Designing a minibinder against a Parabacteroides DUF3874 protein

The target is a DUF3874 domain-containing protein from Parabacteroides, possibly just one domain of it.

Target sequence: MKITPSFYRISAEEDVFNRYYHKPLPNESVKTYSAAEIYRRLKQKSPESMRNVSVQRLAQTLSAIGIERIHTRYGNLYRVVSYPSQ

Starting binder, 92 residues: EKEIKAKIKKIAREFGKKAGIKDKEIAMLVSPPLPGNKYPVVVRIKKEYAEKFVELISEAVKGQEEDFRIVAYPHGNYVWFNIYVAEKLILQ

The target's site includes the helical residues E14, N18, A64 and I65, a loop running from H22 to L25, and nearby Y83 and P84. The binder meets it mainly with its strands. Every structure and outcome here is computed, not measured. Swaps are always in the binder, and the residues they touch are the target's.

Binder A27, on the first strand, grazes target L25. After A27D, how well does this binder bind?

Prediction: probably less well than before. No reliable pose emerges, so the cause is unclear, though aspartate puts a charge beside a hydrophobic residue.

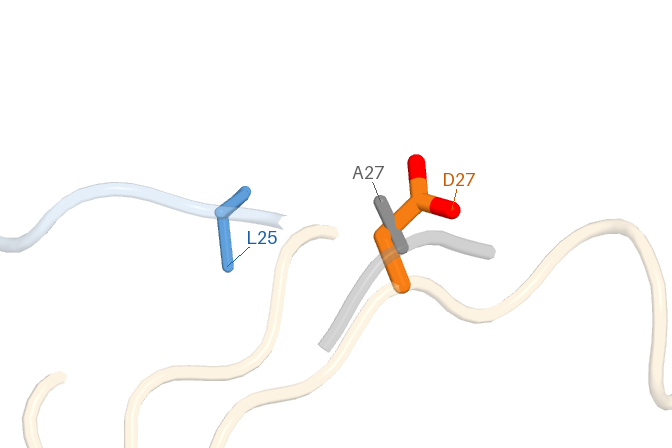
A27D near target L25, with the old side chain gray, the new one orange and target residues blue. Here and below, any dashes link polar atoms that lie close in one sampled model; the text follows the consensus of the predictions, so the two can differ.

Loop residue L34 rests on target A64 and I65, while R69, on the third strand, contacts Y8 and forms a salt bridge with E14. Would trading the running best for L34Y with R69A improve our hit?

Prediction: no, a setback. The pose is uncertain. Alanine cannot make the salt bridge, but either swap could be responsible.

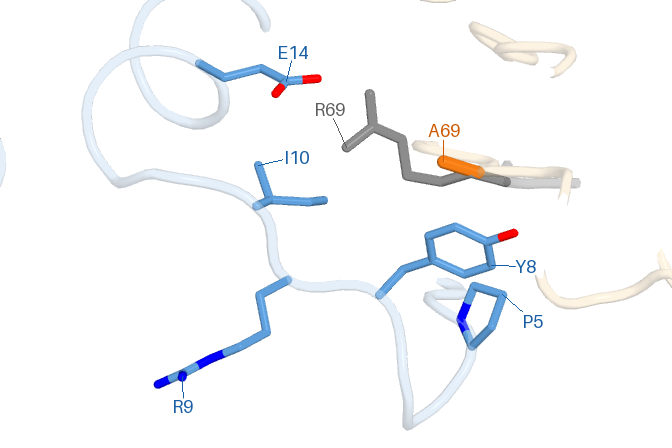
R69A overlaid on the earlier pose, near target Y8 and E14.

Y73, on the third strand, hydrogen-bonds to target D15 and lies against N18 and R19. If we make Y73V, do we lose affinity?

Prediction: no, we gain it. Valine packs against N18 and Y83. Binder H75 and N82 lose hydrogen bonds, but Y84 gains them to target K23 and the I65 backbone, and A27 settles onto L25. The smaller side chain may let the sheet seat better. This becomes the running best.

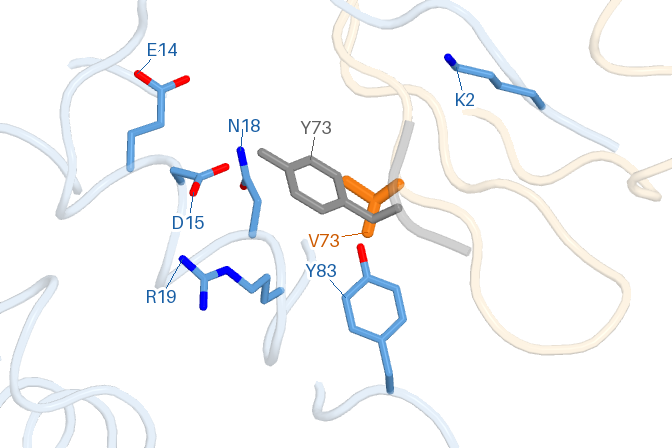
Y73V among target D15, N18, R19 and Y83.

V42, on the second strand, sits against target K23 and L25. Judge the V42Q variant: does binding drop?

Prediction: yes, it drops sharply. The model finds no convincing placement. Perhaps a longer, polar side chain is hard to accommodate in this version of the interface.

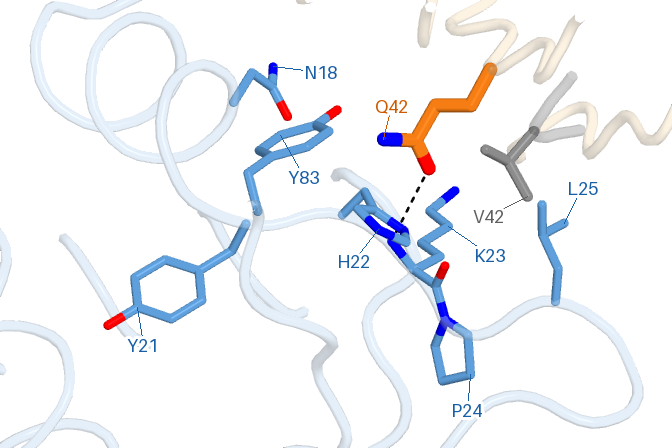
V42Q beside target H22, K23 and L25.

A27 now contacts target L25, and W80, on the fourth strand, meets H22, Y83 and P84. Relative to the running best, is A27L with W80Y tighter or looser?

Prediction: much looser. Without a dependable pose, we cannot tell whether the larger leucine, the smaller ring or their combination is responsible.

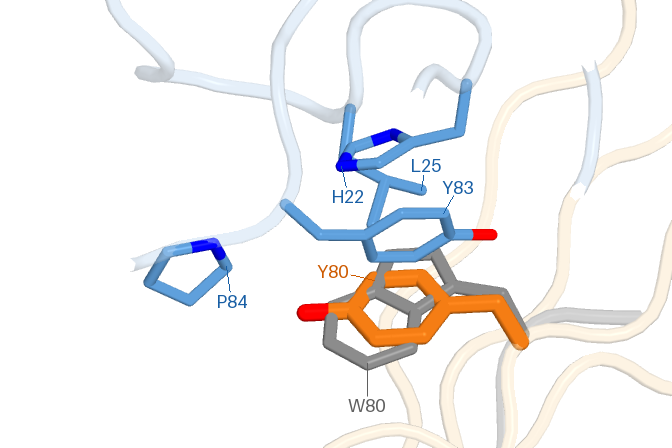
W80Y beside target H22, L25, Y83 and P84.

V71, on the third strand, only brushes target N18. After V71S, how well does this binder bind?

Prediction: probably less well. The pose is unresolved. Serine favors strands less than valine does, which might matter in this background.

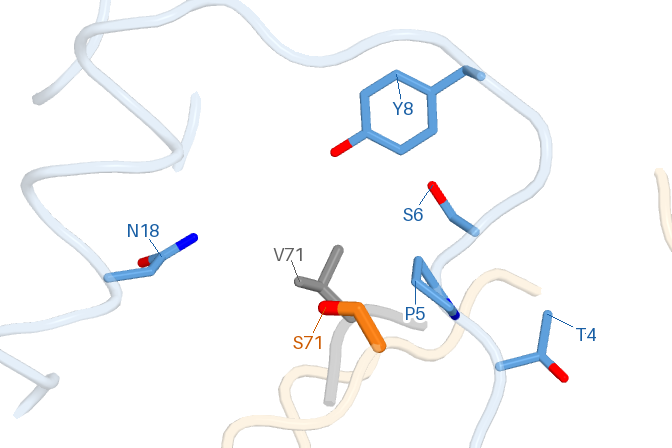
V71S near target T4, P5 and N18.

K47, in the second helix, has no lasting target contact. Would moving to K47T improve our hit?

Prediction: no, a large setback, with no trustworthy pose. Contacts do not explain it, although threonine generally suits helices less well than lysine.

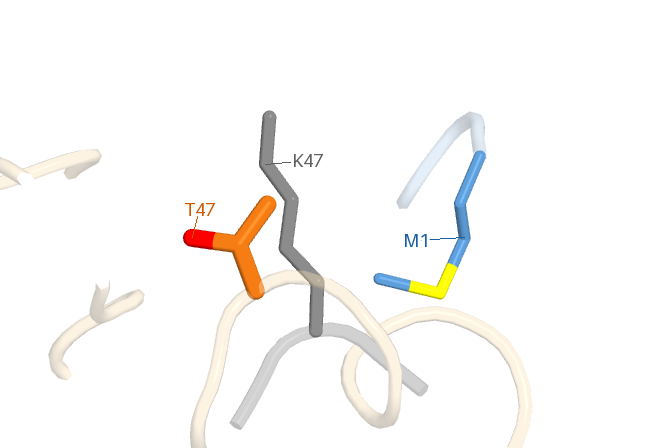
K47T overlaid on the earlier pose, with target M1.

L29, on the first strand, skims target P24, L25 and P26. If we make L29I, do we lose affinity?

Prediction: yes, affinity falls steeply. No firm pose results. Isoleucine branches next to the backbone and may fit poorly beside this loop.

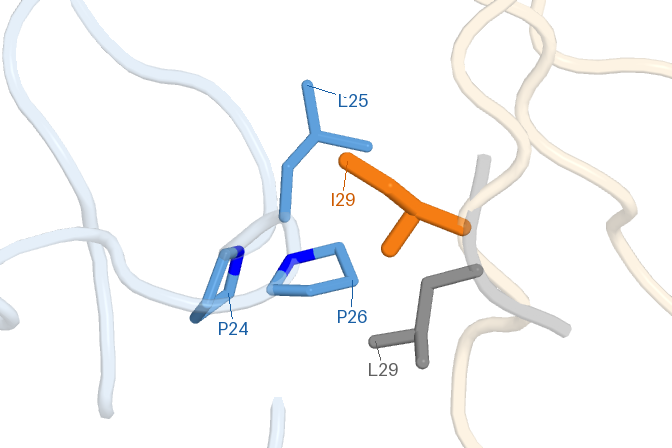
L29I overlaid on the earlier pose, near target P24, L25 and P26.

V54, in the second helix, contacts target I3, and I70, on the third strand, grazes P5. Judge V54Y with I70H: does binding drop?

Prediction: yes, and by a lot. The placement is doubtful. Both swaps replace aliphatic side chains with rings and could disturb packing, but their effects cannot be separated.

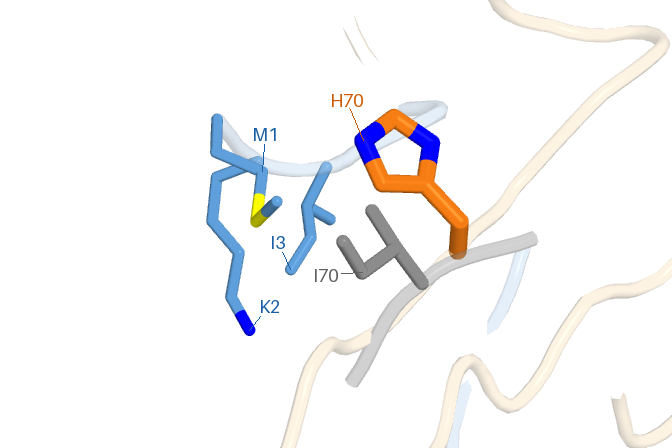
I70H near target M1, K2 and I3.

A27 rests on target L25, while R69 has no stable contact in the running best. Is A27M with R69I a tighter or a looser binder?

Prediction: far looser, and the pose is unreliable. As with A27L, position 27 grows, which hints at crowding, but each time a second swap clouds the reading.

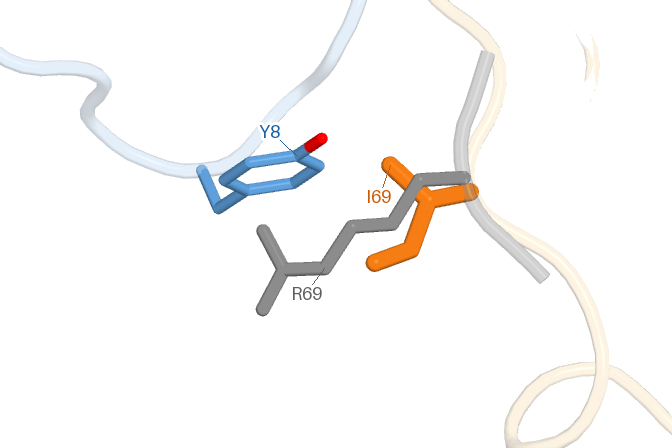
R69I overlaid on the earlier pose, near target Y8.

L29 lightly touches target P24, L25 and P26, and W80 lies against H22, Y83 and P84. After L29A with W80Y, how well does this binder bind?

Prediction: probably far better than before. Alanine still skims the loop, and tyrosine keeps H22 and Y83 while exchanging P84 for L25. Binder P40 now meets K23, and R44 forms a salt bridge with E28. Less bulk may let the loop nestle in. Neither swap earns the credit alone, but W80Y, which fared badly alongside A27L, is evidently acceptable here. Both carry forward.

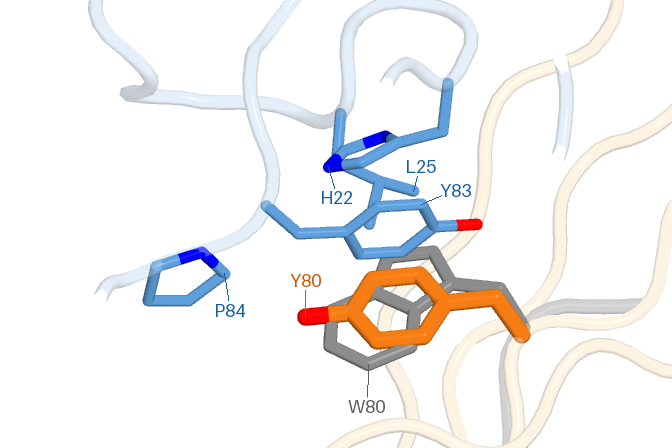
W80Y with target H22, L25, Y83 and P84.

R69 again contacts target Y8 and pairs with E14, while Y80 packs against H22, L25 and Y83. Would adopting R69M with Y80A improve our hit?

Prediction: no, a major setback. No credible pose remains. Losing the charge, the ring or both could account for it.

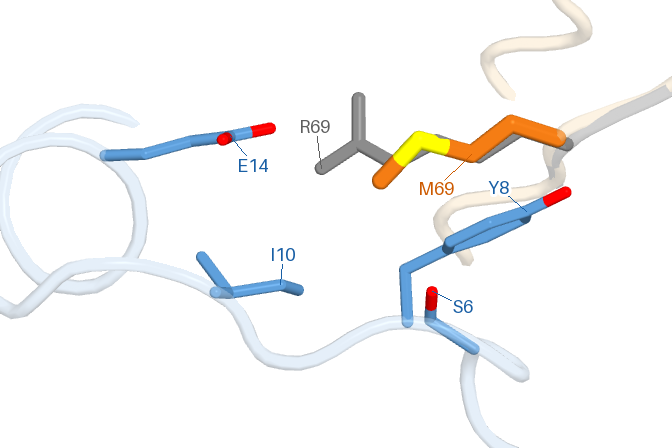
R69M overlaid on the earlier pose, near target Y8, I10 and E14.

V42 contacts target K23 and L25. Y84, on the fourth strand, rests on I65 and hydrogen-bonds to its backbone and to K23. If we make V42Q with Y84F, do we lose affinity?

Prediction: no, we gain it. Glutamine packs along H22, K23 and L25 and hydrogen-bonds to the K23 backbone. Phenylalanine stays on I65, without the hydroxyl's bonds. Binder N82 regains its bond to N18, while L34 leaves A64. Since V42Q alone was predicted to hurt earlier, its value seems to depend on Y84F, the intervening L29A and W80Y, or both. This is the new running best.

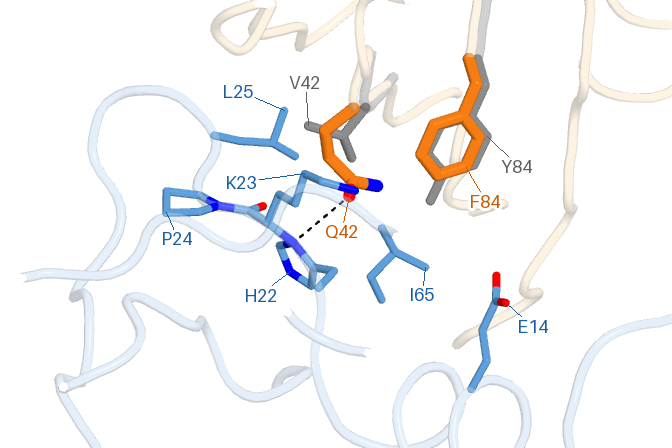
V42Q and Y84F with target H22, K23, L25 and I65.

V71 still only grazes target N18. Judge V71S in this background: does binding drop?

Prediction: no, it holds about steady. Serine brushes I3 and T4, and binder N82 loses its bond to N18. The revised interface may tolerate what the earlier one could not. The running best keeps valine.

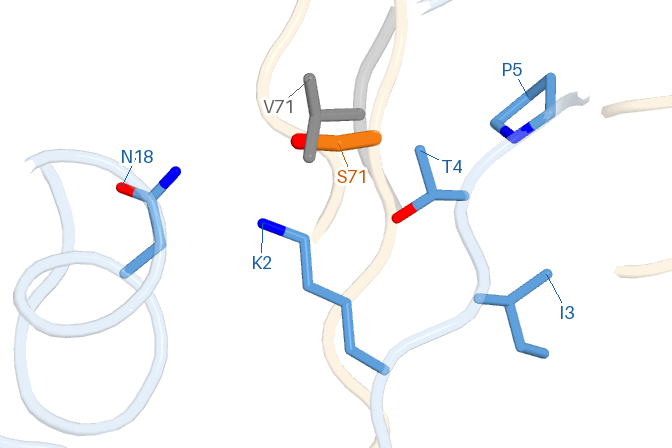
V71S near target I3, T4 and N18.

Y80 sits against target H22, L25 and Y83. Relative to the running best, is Y80F tighter or looser?

Prediction: looser. Phenylalanine touches the same residues, so contacts do not explain the loss. The hydroxyl may suit this partly polar patch, and tyrosine stays.

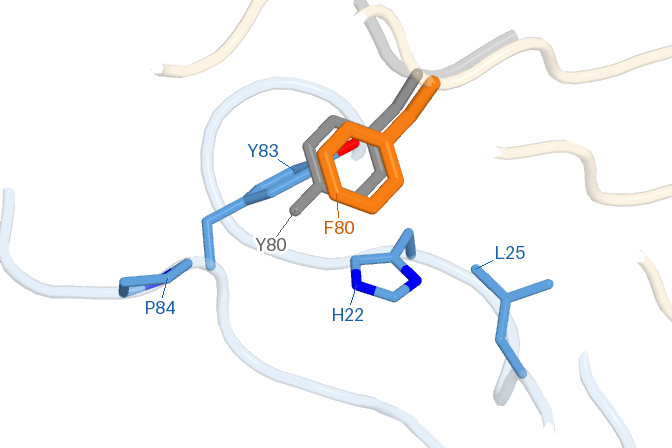
Y80F against target H22, L25 and Y83.

A27 packs against target L25, and I70 just reaches F7. After A27D with I70M, how well does this binder bind?

Prediction: probably about as well as before. Aspartate still contacts L25, and methionine skims I3 and T4. The earlier penalty for A27D therefore seems to depend on context, unless I70M offsets it. Neither swap is kept.

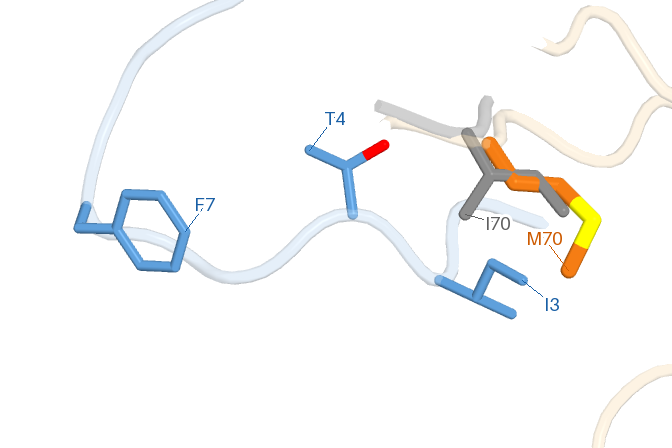
I70M near target I3, T4 and F7.

The best design overall carries L29A, V42Q, Y73V, W80Y and Y84F. It is predicted to bind far better than the start, with a confidently modelled interface.

Final binder: EKEIKAKIKKIAREFGKKAGIKDKEIAMAVSPPLPGNKYPVQVRIKKEYAEKFVELISEAVKGQEEDFRIVAVPHGNYVYFNIFVAEKLILQ

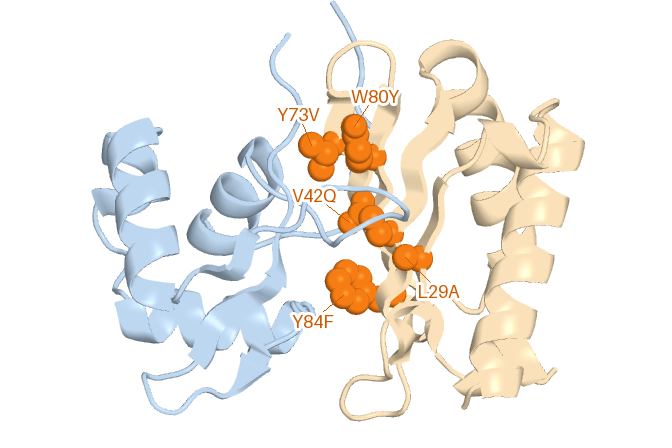
The final complex, with the target pale blue, the binder pale orange and the changed side chains as orange spheres.

What does this target want? The predictions favor a close fit around its H22 to L25 loop: small alanines at binder positions 27 and 29, P40 against K23, a glutamine at 42 reaching the K23 backbone, and tyrosine at 80 against H22, L25 and Y83. They favor compact valine at 73, against target N18 and Y83, and accept phenylalanine at 84 on I65. In the final model, binder R44 and R69 pair with target E28 and E14, N82 hydrogen-bonds to N18, and H75 bonds to the P84 backbone.

The predictions argue against isoleucine at 29, threonine at 47 and phenylalanine at 80. Designs with bulky hydrophobic residues at 27, rings at 54 and 70, alanine at 80 or no arginine at 69 also fare poorly, though only paired swaps test these. Above all, the predictions favor judging each side chain in its setting, since V42Q and W80Y appear both in large setbacks and in the best design.